Mutations in a nanobody directed at a bacterial KaiB domain protein

The nanobody covers a mostly helical patch of a bacterial KaiB domain protein, together with adjoining strand and loop residues. All structures and binding changes described here are computational predictions, not observations.

Target sequence: MSNYLLRLYITGNSLNSQRAIANLLKLCREELNNKYQVEIIDVLEEPARAEREKILVTPTLIKQLPPPLQRIIGDLSNRENVICGLDLIDQ

Starting nanobody: QVQLQESGGGLVQAGGSLRLSCAASGSLFSMGLLGWYRQAPGKQRELVAVITGDVTHYADSVKGRFTISRDNAKNTVYLQMDSLRPEDTAVYYCNAFDDTDGGNQYWGQGTQVTVSS

Folding the sequences together gives this model.
Amino acid sequence: MSNYLLRLYITGNSLNSQRAIANLLKLCREELNNKYQVEIIDVLEEPARAEREKILVTPTLIKQLPPPLQRIIGDLSNRENVICGLDLIDQ
Amino acid sequence: QVQLQESGGGLVQAGGSLRLSCAASGSLFSMGLLGWYRQAPGKQRELVAVITGDVTHYADSVKGRFTISRDNAKNTVYLQMDSLRPEDTAVYYCNAFDDTDGGNQYWGQGTQVTVSS
Repeated sequence: MSNYLLRLYITGNSLNSQRAIANLLKLCREELNNKYQVEIIDVLEEPARAEREKILVTPTLIKQLPPPLQRIIGDLSNRENVICGLDLIDQ
Repeated sequence: QVQLQESGGGLVQAGGSLRLSCAASGSLFSMGLLGWYRQAPGKQRELVAVITGDVTHYADSVKGRFTISRDNAKNTVYLQMDSLRPEDTAVYYCNAFDDTDGGNQYWGQGTQVTVSS
């Protein structure tokens, strides 16, 4: 049993930002069964945090936990790519 | 085209409660994401709470104190704000994101919330 820590970096209120948020929340509910924690970080509000994490484009989703650290760029619209890219293993 | 109108803002003492409402002129049922944002003077508009279907997410600064909900029959989104702090003072905006047809957003005009010491 794993607790996922997922951080989504966005820029402001763009359509891509809103789409990424919606896609992430649906994916977590449907695939991770309440065993997750989500943080949404707006790089305009927390630029130093984005610099430390080397966020060059948004949206960017980082799986911080469980190890290893992995990231996906984009609006998360291709669910299979997100599941595979972050090793979100279905039990 | 959907029009959004916020209400329920006002002046309240710290520790108090307010309930914001966002009434829509069209159906909110099909929107991909509904939410509340706020903007304090001199700051960027920031996410407060969002809901898609029955899944919610809150900014860390309001988690445990604010609750987003919706009533599809009334085409209304709510933000229940409890244990208010002076830092919650801002204009609160309702947002609806329609993820069909390439995506569209709709914003309300905002409602002022002022929390005094």

On the target, the helix presents L15, Q18, I21, A22 and L25 alongside the basic R19, K26 and R29, with V38, E39 and I40 on a nearby strand. Numbering is sequential along each chain and follows no antibody scheme. Every step mutates the template, the best nanobody so far, which is initially the starting one.

Step 1 combines L33→R in CDR1 with H57→F in CDR2. L33 packs against target Q18, I21 and A22, and H57 against target L25, V38 and I40. With both mutations, the complex is predicted to be much less stable. No reliable binding mode emerges. Burying a charge at 33 may be costly, although the two effects cannot be separated.

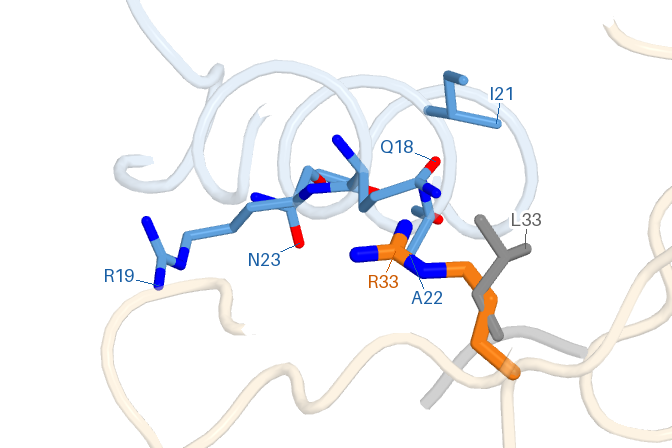
L33→R overlaid on the template's pose near target Q18, I21 and A22, with the old side chain gray, the new one orange and target residues blue. Throughout, dashed lines are the polar contacts of just the one model drawn; the description keeps to bonds found in a majority of the models.

Step 2 makes G102→A in CDR3, where the glycine backbone hydrogen-bonds to target R19. The variant is modelled as a far worse binder than the template. A102 keeps no lasting target contact, though binder H57 now touches target E39. The loop may need a conformation that only glycine adopts easily.

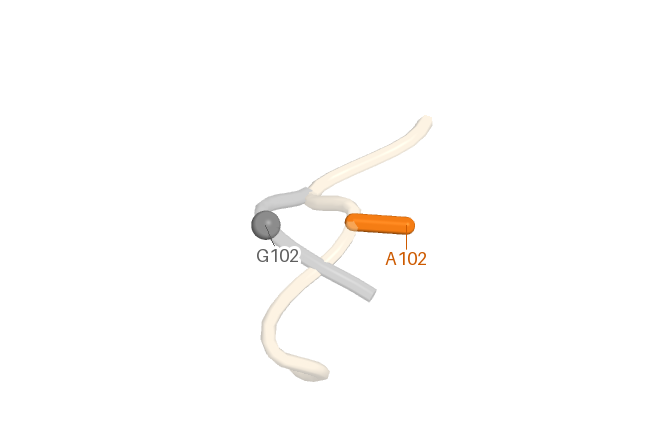
G102→A, with no target residue near enough to be drawn.

Step 3 pairs L33→F with G103→A. L33 rests on target Q18, I21 and A22, while G103 grazes target L15 and R19. The computed outcome is a large loss of engagement. The nanobody cannot be placed reliably; the ring may crowd the helix, the alanine may strain CDR3, or both.

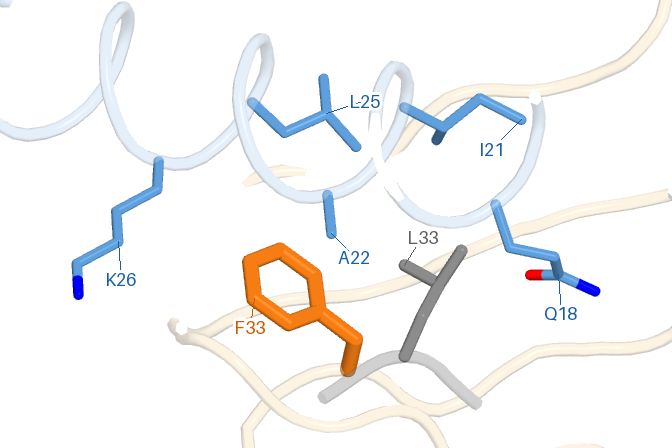
L33→F beside target Q18, I21, A22, L25 and K26.

Step 4 makes F97→Y at a CDR3 residue lying against target L15, Q18 and R19. In the model, this probably lowers affinity sharply. No dependable arrangement is found. Since only a hydroxyl is added, the site may lack room or a hydrogen-bond partner for it.

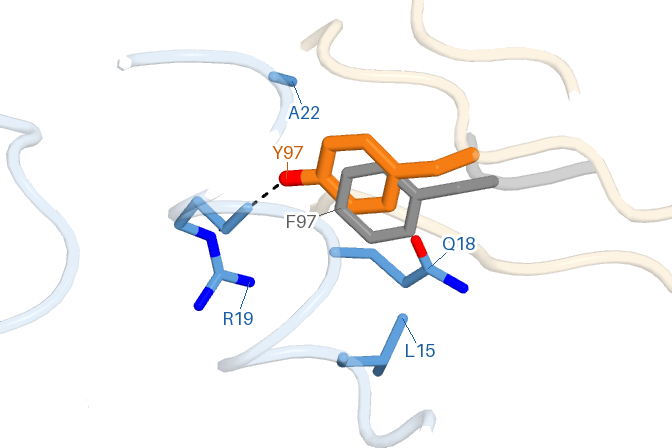
F97→Y beside target L15, Q18, R19 and A22.

Step 5 introduces D99→S and G102→S. D99 forms a salt bridge with target K26, and G102 makes the backbone bond to target R19. The resulting complex is expected to be much less stable, and its geometry is uncertain. Losing the charge could contribute, but step 2 suggests that replacing the glycine may suffice.

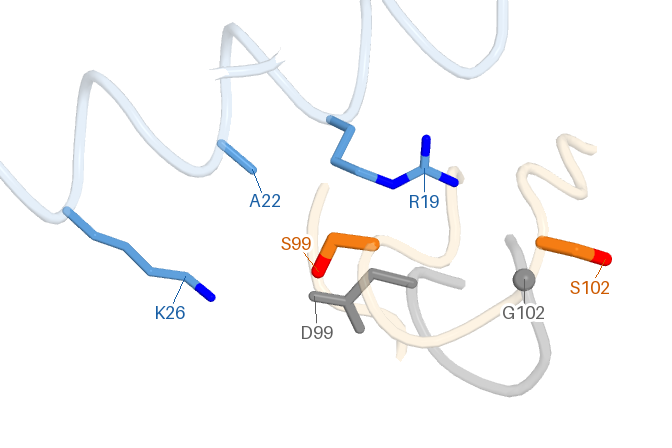
D99→S and G102→S overlaid on the template's pose near target R19, A22 and K26.

Step 6 combines G32→Q in CDR1 with F97→I. G32 just reaches target A22, and F97 covers target L15, Q18 and R19. This variant is a worse predicted binder than the template. Q32 packs on target A22 and hydrogen-bonds to N23, while I97 keeps the ring's partners. Binder Y37 gains packing on target Q18, and binder Q105 loses its packing on target L15. Isoleucine may fill the site less fully, but neither mutation is tested alone.

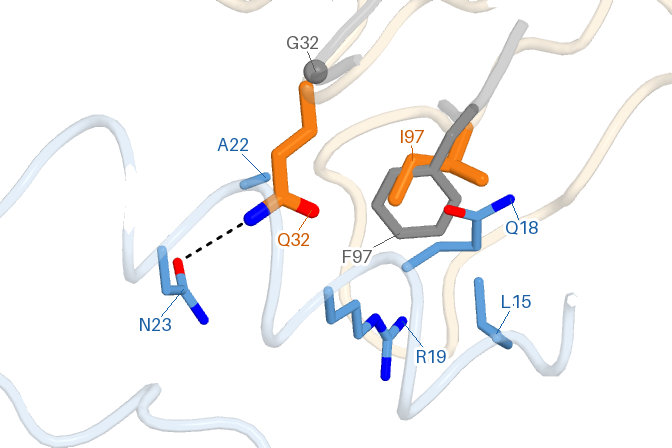
F97→I and G32→Q beside target L15, Q18, R19, A22 and N23.

Step 7 makes L33→N and F97→K, replacing side chains that together cover the target helix from L15 to A22. The predicted result is a large loss of engagement. No convincing complex forms, plausibly because two hydrophobic groups become polar and the lysine lies near target R19.

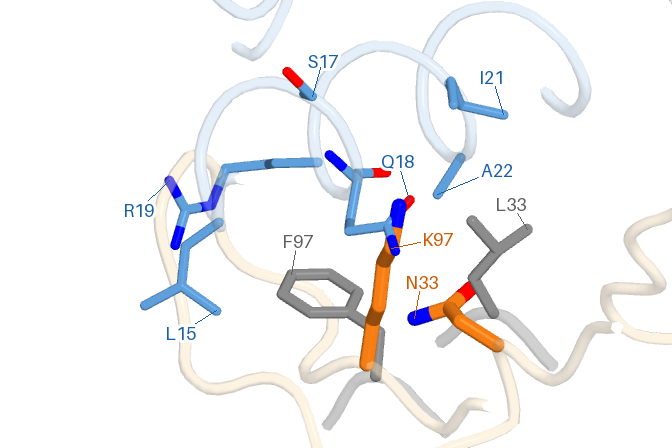
L33→N and F97→K overlaid on the template's pose near target L15, Q18, R19, I21 and A22.

Step 8 pairs G32→E with L33→I, where the glycine skims target A22 and the leucine meets target Q18, I21 and A22. According to the model, affinity probably falls steeply. E32 forms a salt bridge with target K26, while I33 retains target I21 and A22 but loses Q18. Branching close to the backbone may spoil the fit at 33, though the glutamate could also be responsible.

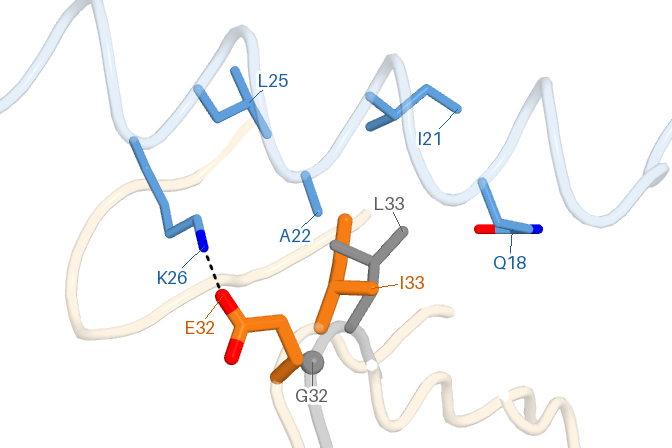
L33→I and G32→E beside target Q18, I21, A22, L25 and K26.

Step 9 makes D54→E in CDR2, lengthening an acid that pairs with target R29. With this mutation, the complex is predicted to be less stable. The salt bridge persists, so the contacts do not explain the loss; the longer side chain may cost more to hold in place.

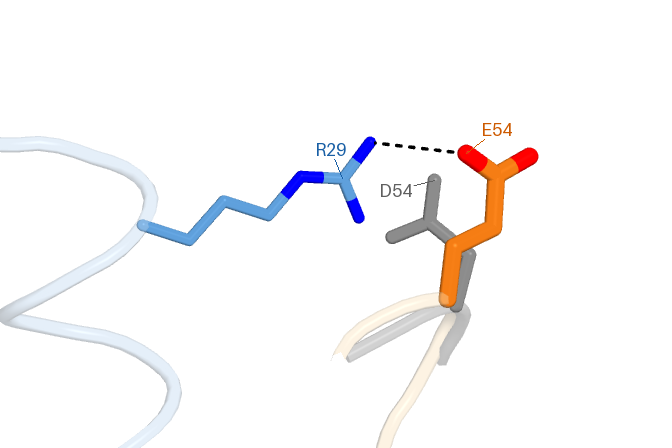
D54→E beside target R29.

Step 10 makes L33→K alone, at the contact with target Q18, I21 and A22. The variant is computed to bind far worse than the template. It has no well-defined placement, consistent with a largely nonpolar site that cannot compensate a buried charge.

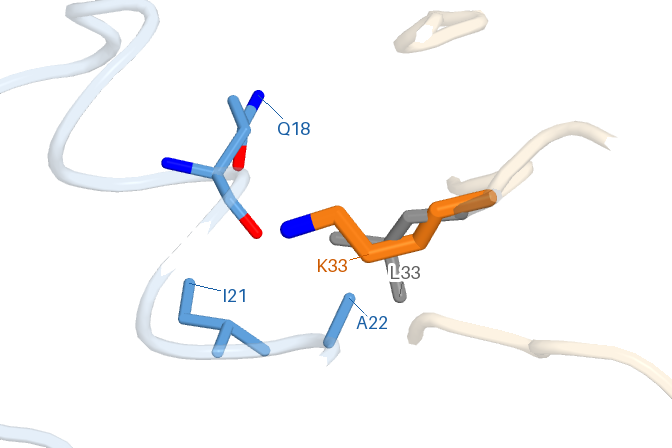
L33→K overlaid on the template's pose near target Q18, I21 and A22.

Step 11 makes D54→Y, exchanging the acidic partner of target R29 for an aromatic ring. The modelled outcome is a large loss of engagement. The binding mode becomes uncertain, probably because tyrosine adds bulk and cannot form the salt bridge.

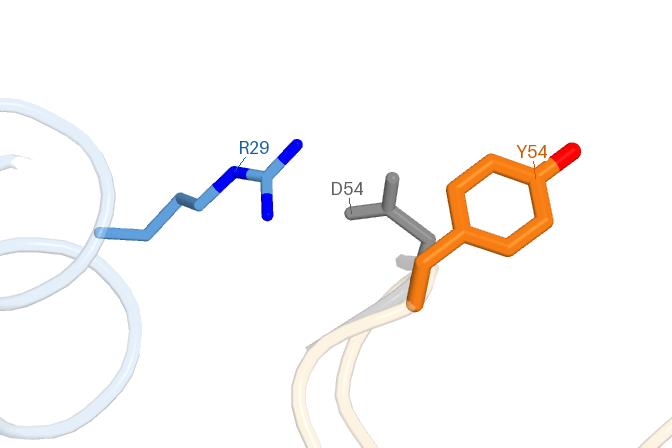
D54→Y beside target R29.

Step 12 combines H57→Y with N104→H. H57 lies on target L25, V38 and I40, while N104 in CDR3 brushes target L15. The model indicates that the pair probably raises affinity, and this variant becomes the template. Y57 keeps the histidine's partners, adds packing on target E39 and hydrogen-bonds to the backbone of target I40. H104 remains marginal. The tyrosine's reach to the strand is the likelier explanation, although it is not tested separately.

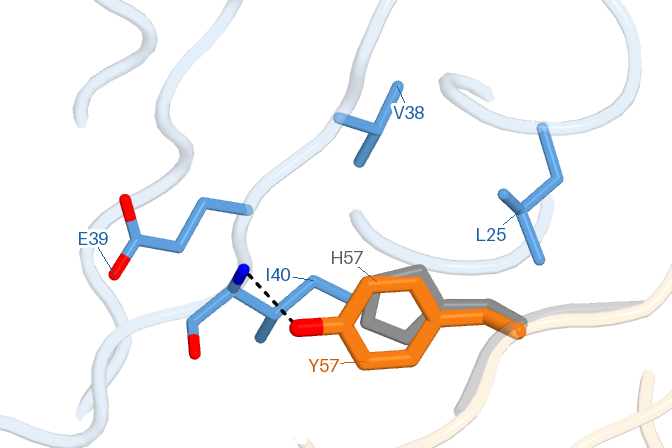
H57→Y beside target L25, V38, E39 and I40.

Step 13 makes G53→D at a CDR2 position with no persistent target contact. The complex is expected to be less stable with this mutation. D53 only grazes target K26, forming no salt bridge, which may be too little to offset the loss of glycine's flexibility.

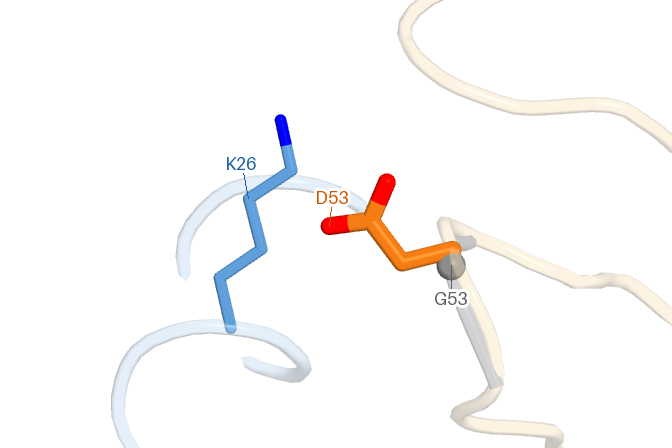
G53→D beside target K26.

Step 14 makes F97→A, removing the ring that lies on target L15, Q18 and R19. The variant is a far worse predicted binder than the template. No reliable pose is obtained, presumably because a methyl group leaves most of the site empty.

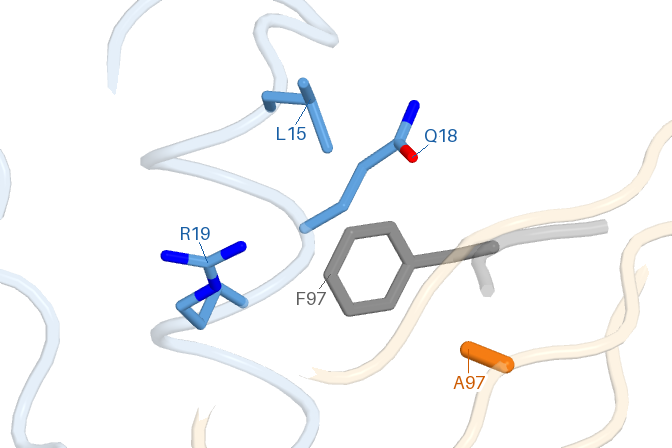
F97→A beside target L15, Q18 and R19.

Step 15 makes G32→D, where the glycine lightly contacts target A22 and K26. The computed outcome is improved engagement, and the mutation joins Y57 and H104 in the template. D32 forms a salt bridge with target K26, which likely explains the gain. E32 made the same bridge in step 8, so that loss may reflect the accompanying L33→I or glutamate's extra length.

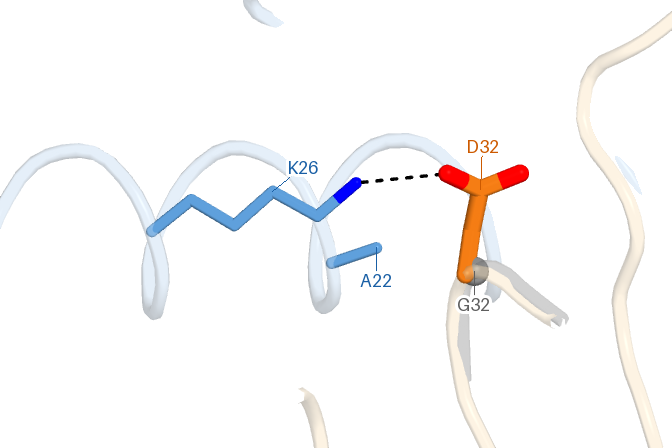
G32→D beside target A22 and K26.

Step 16 makes F97→V, placing a small branched residue where the ring meets target L15, Q18 and R19. In the model, this probably reduces affinity greatly. V97 touches only target Q18 and appears too short to span the site.

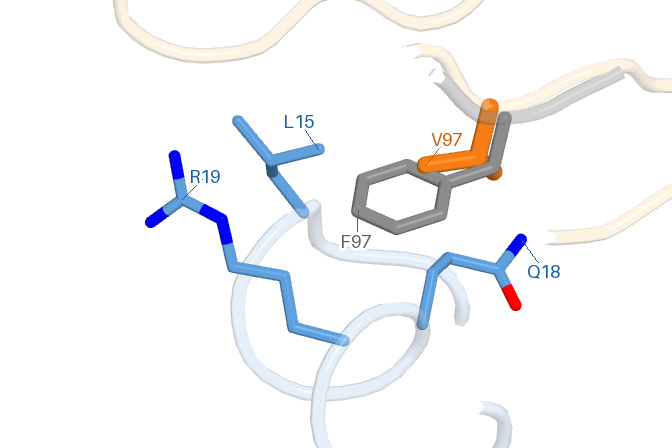
F97→V beside target L15, Q18 and R19.

Step 17 makes G103→L at the glycine that skims target L15 and R19. The mutated complex is predicted to be much less stable. L103 packs on target R19, but binder G102 loses its backbone bond to that residue and binder Y37 loses its packing on target N13. The side chain probably displaces the loop.

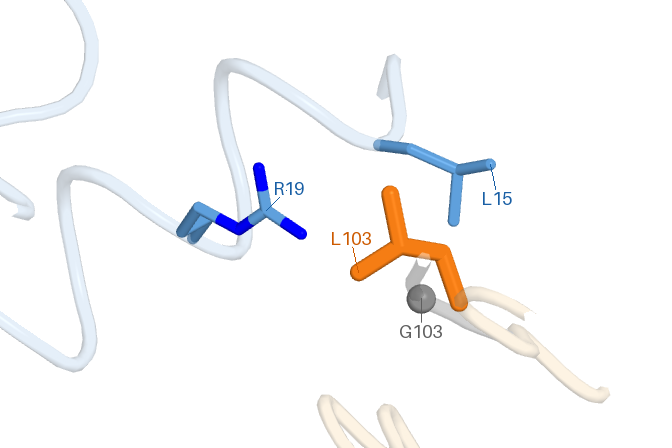
G103→L beside target L15 and R19.

Step 18 makes F97→L, an aliphatic replacement for the ring on target L15, Q18 and R19. The variant is modelled as a worse binder than the template. L97 keeps target Q18 and R19 but misses L15. Binder Q105 gains packing on target Q18, while the G102 bond and Y37 packing are lost as in step 17. Leucine seems to fill the site better than valine, but less well than phenylalanine.

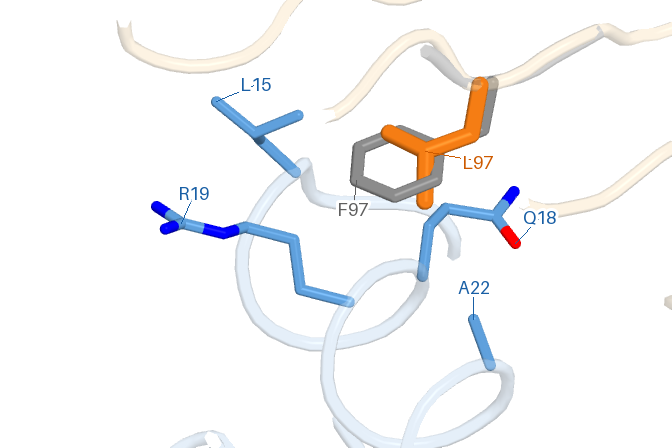
F97→L beside target L15, Q18, R19 and A22.

The best design is the step 15 variant, carrying G32→D, H57→Y and N104→H. It is predicted to bind far better than the starting nanobody, with a confidently modelled interface. In it, binder D99 pairs with target R19, while D32 engages target K26.

Final nanobody: QVQLQESGGGLVQAGGSLRLSCAASGSLFSMDLLGWYRQAPGKQRELVAVITGDVTYYADSVKGRFTISRDNAKNTVYLQMDSLRPEDTAVYYCNAFDDTDGGHQYWGQGTQVTVSS

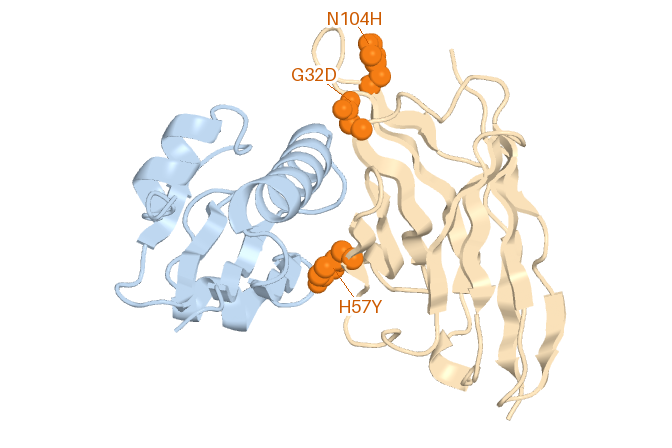
The final complex, with the target pale blue, the binder pale orange and side chains that differ from the start as orange spheres.

For this target, the predictions favor closely fitting hydrophobic side chains against the helix: binder L33 on target Q18, I21 and A22, and binder F97 on target L15, Q18 and R19. They favor short acids facing the basic residues, with binder D32, D54 and D99 meeting target K26, R29 and R19, respectively. Binder Y57, favored together with H104, links the helix to the strand. Binder Y37 and Q105 hydrogen-bond to target Q18, though neither was varied.

The predictions disfavor charge at binder position 33, smaller side chains or an added hydroxyl at 97, and longer or aromatic residues at 54. They also favor keeping the binder's glycines at 53, 102 and 103, where every variant carrying a side chain is modelled to bind less well.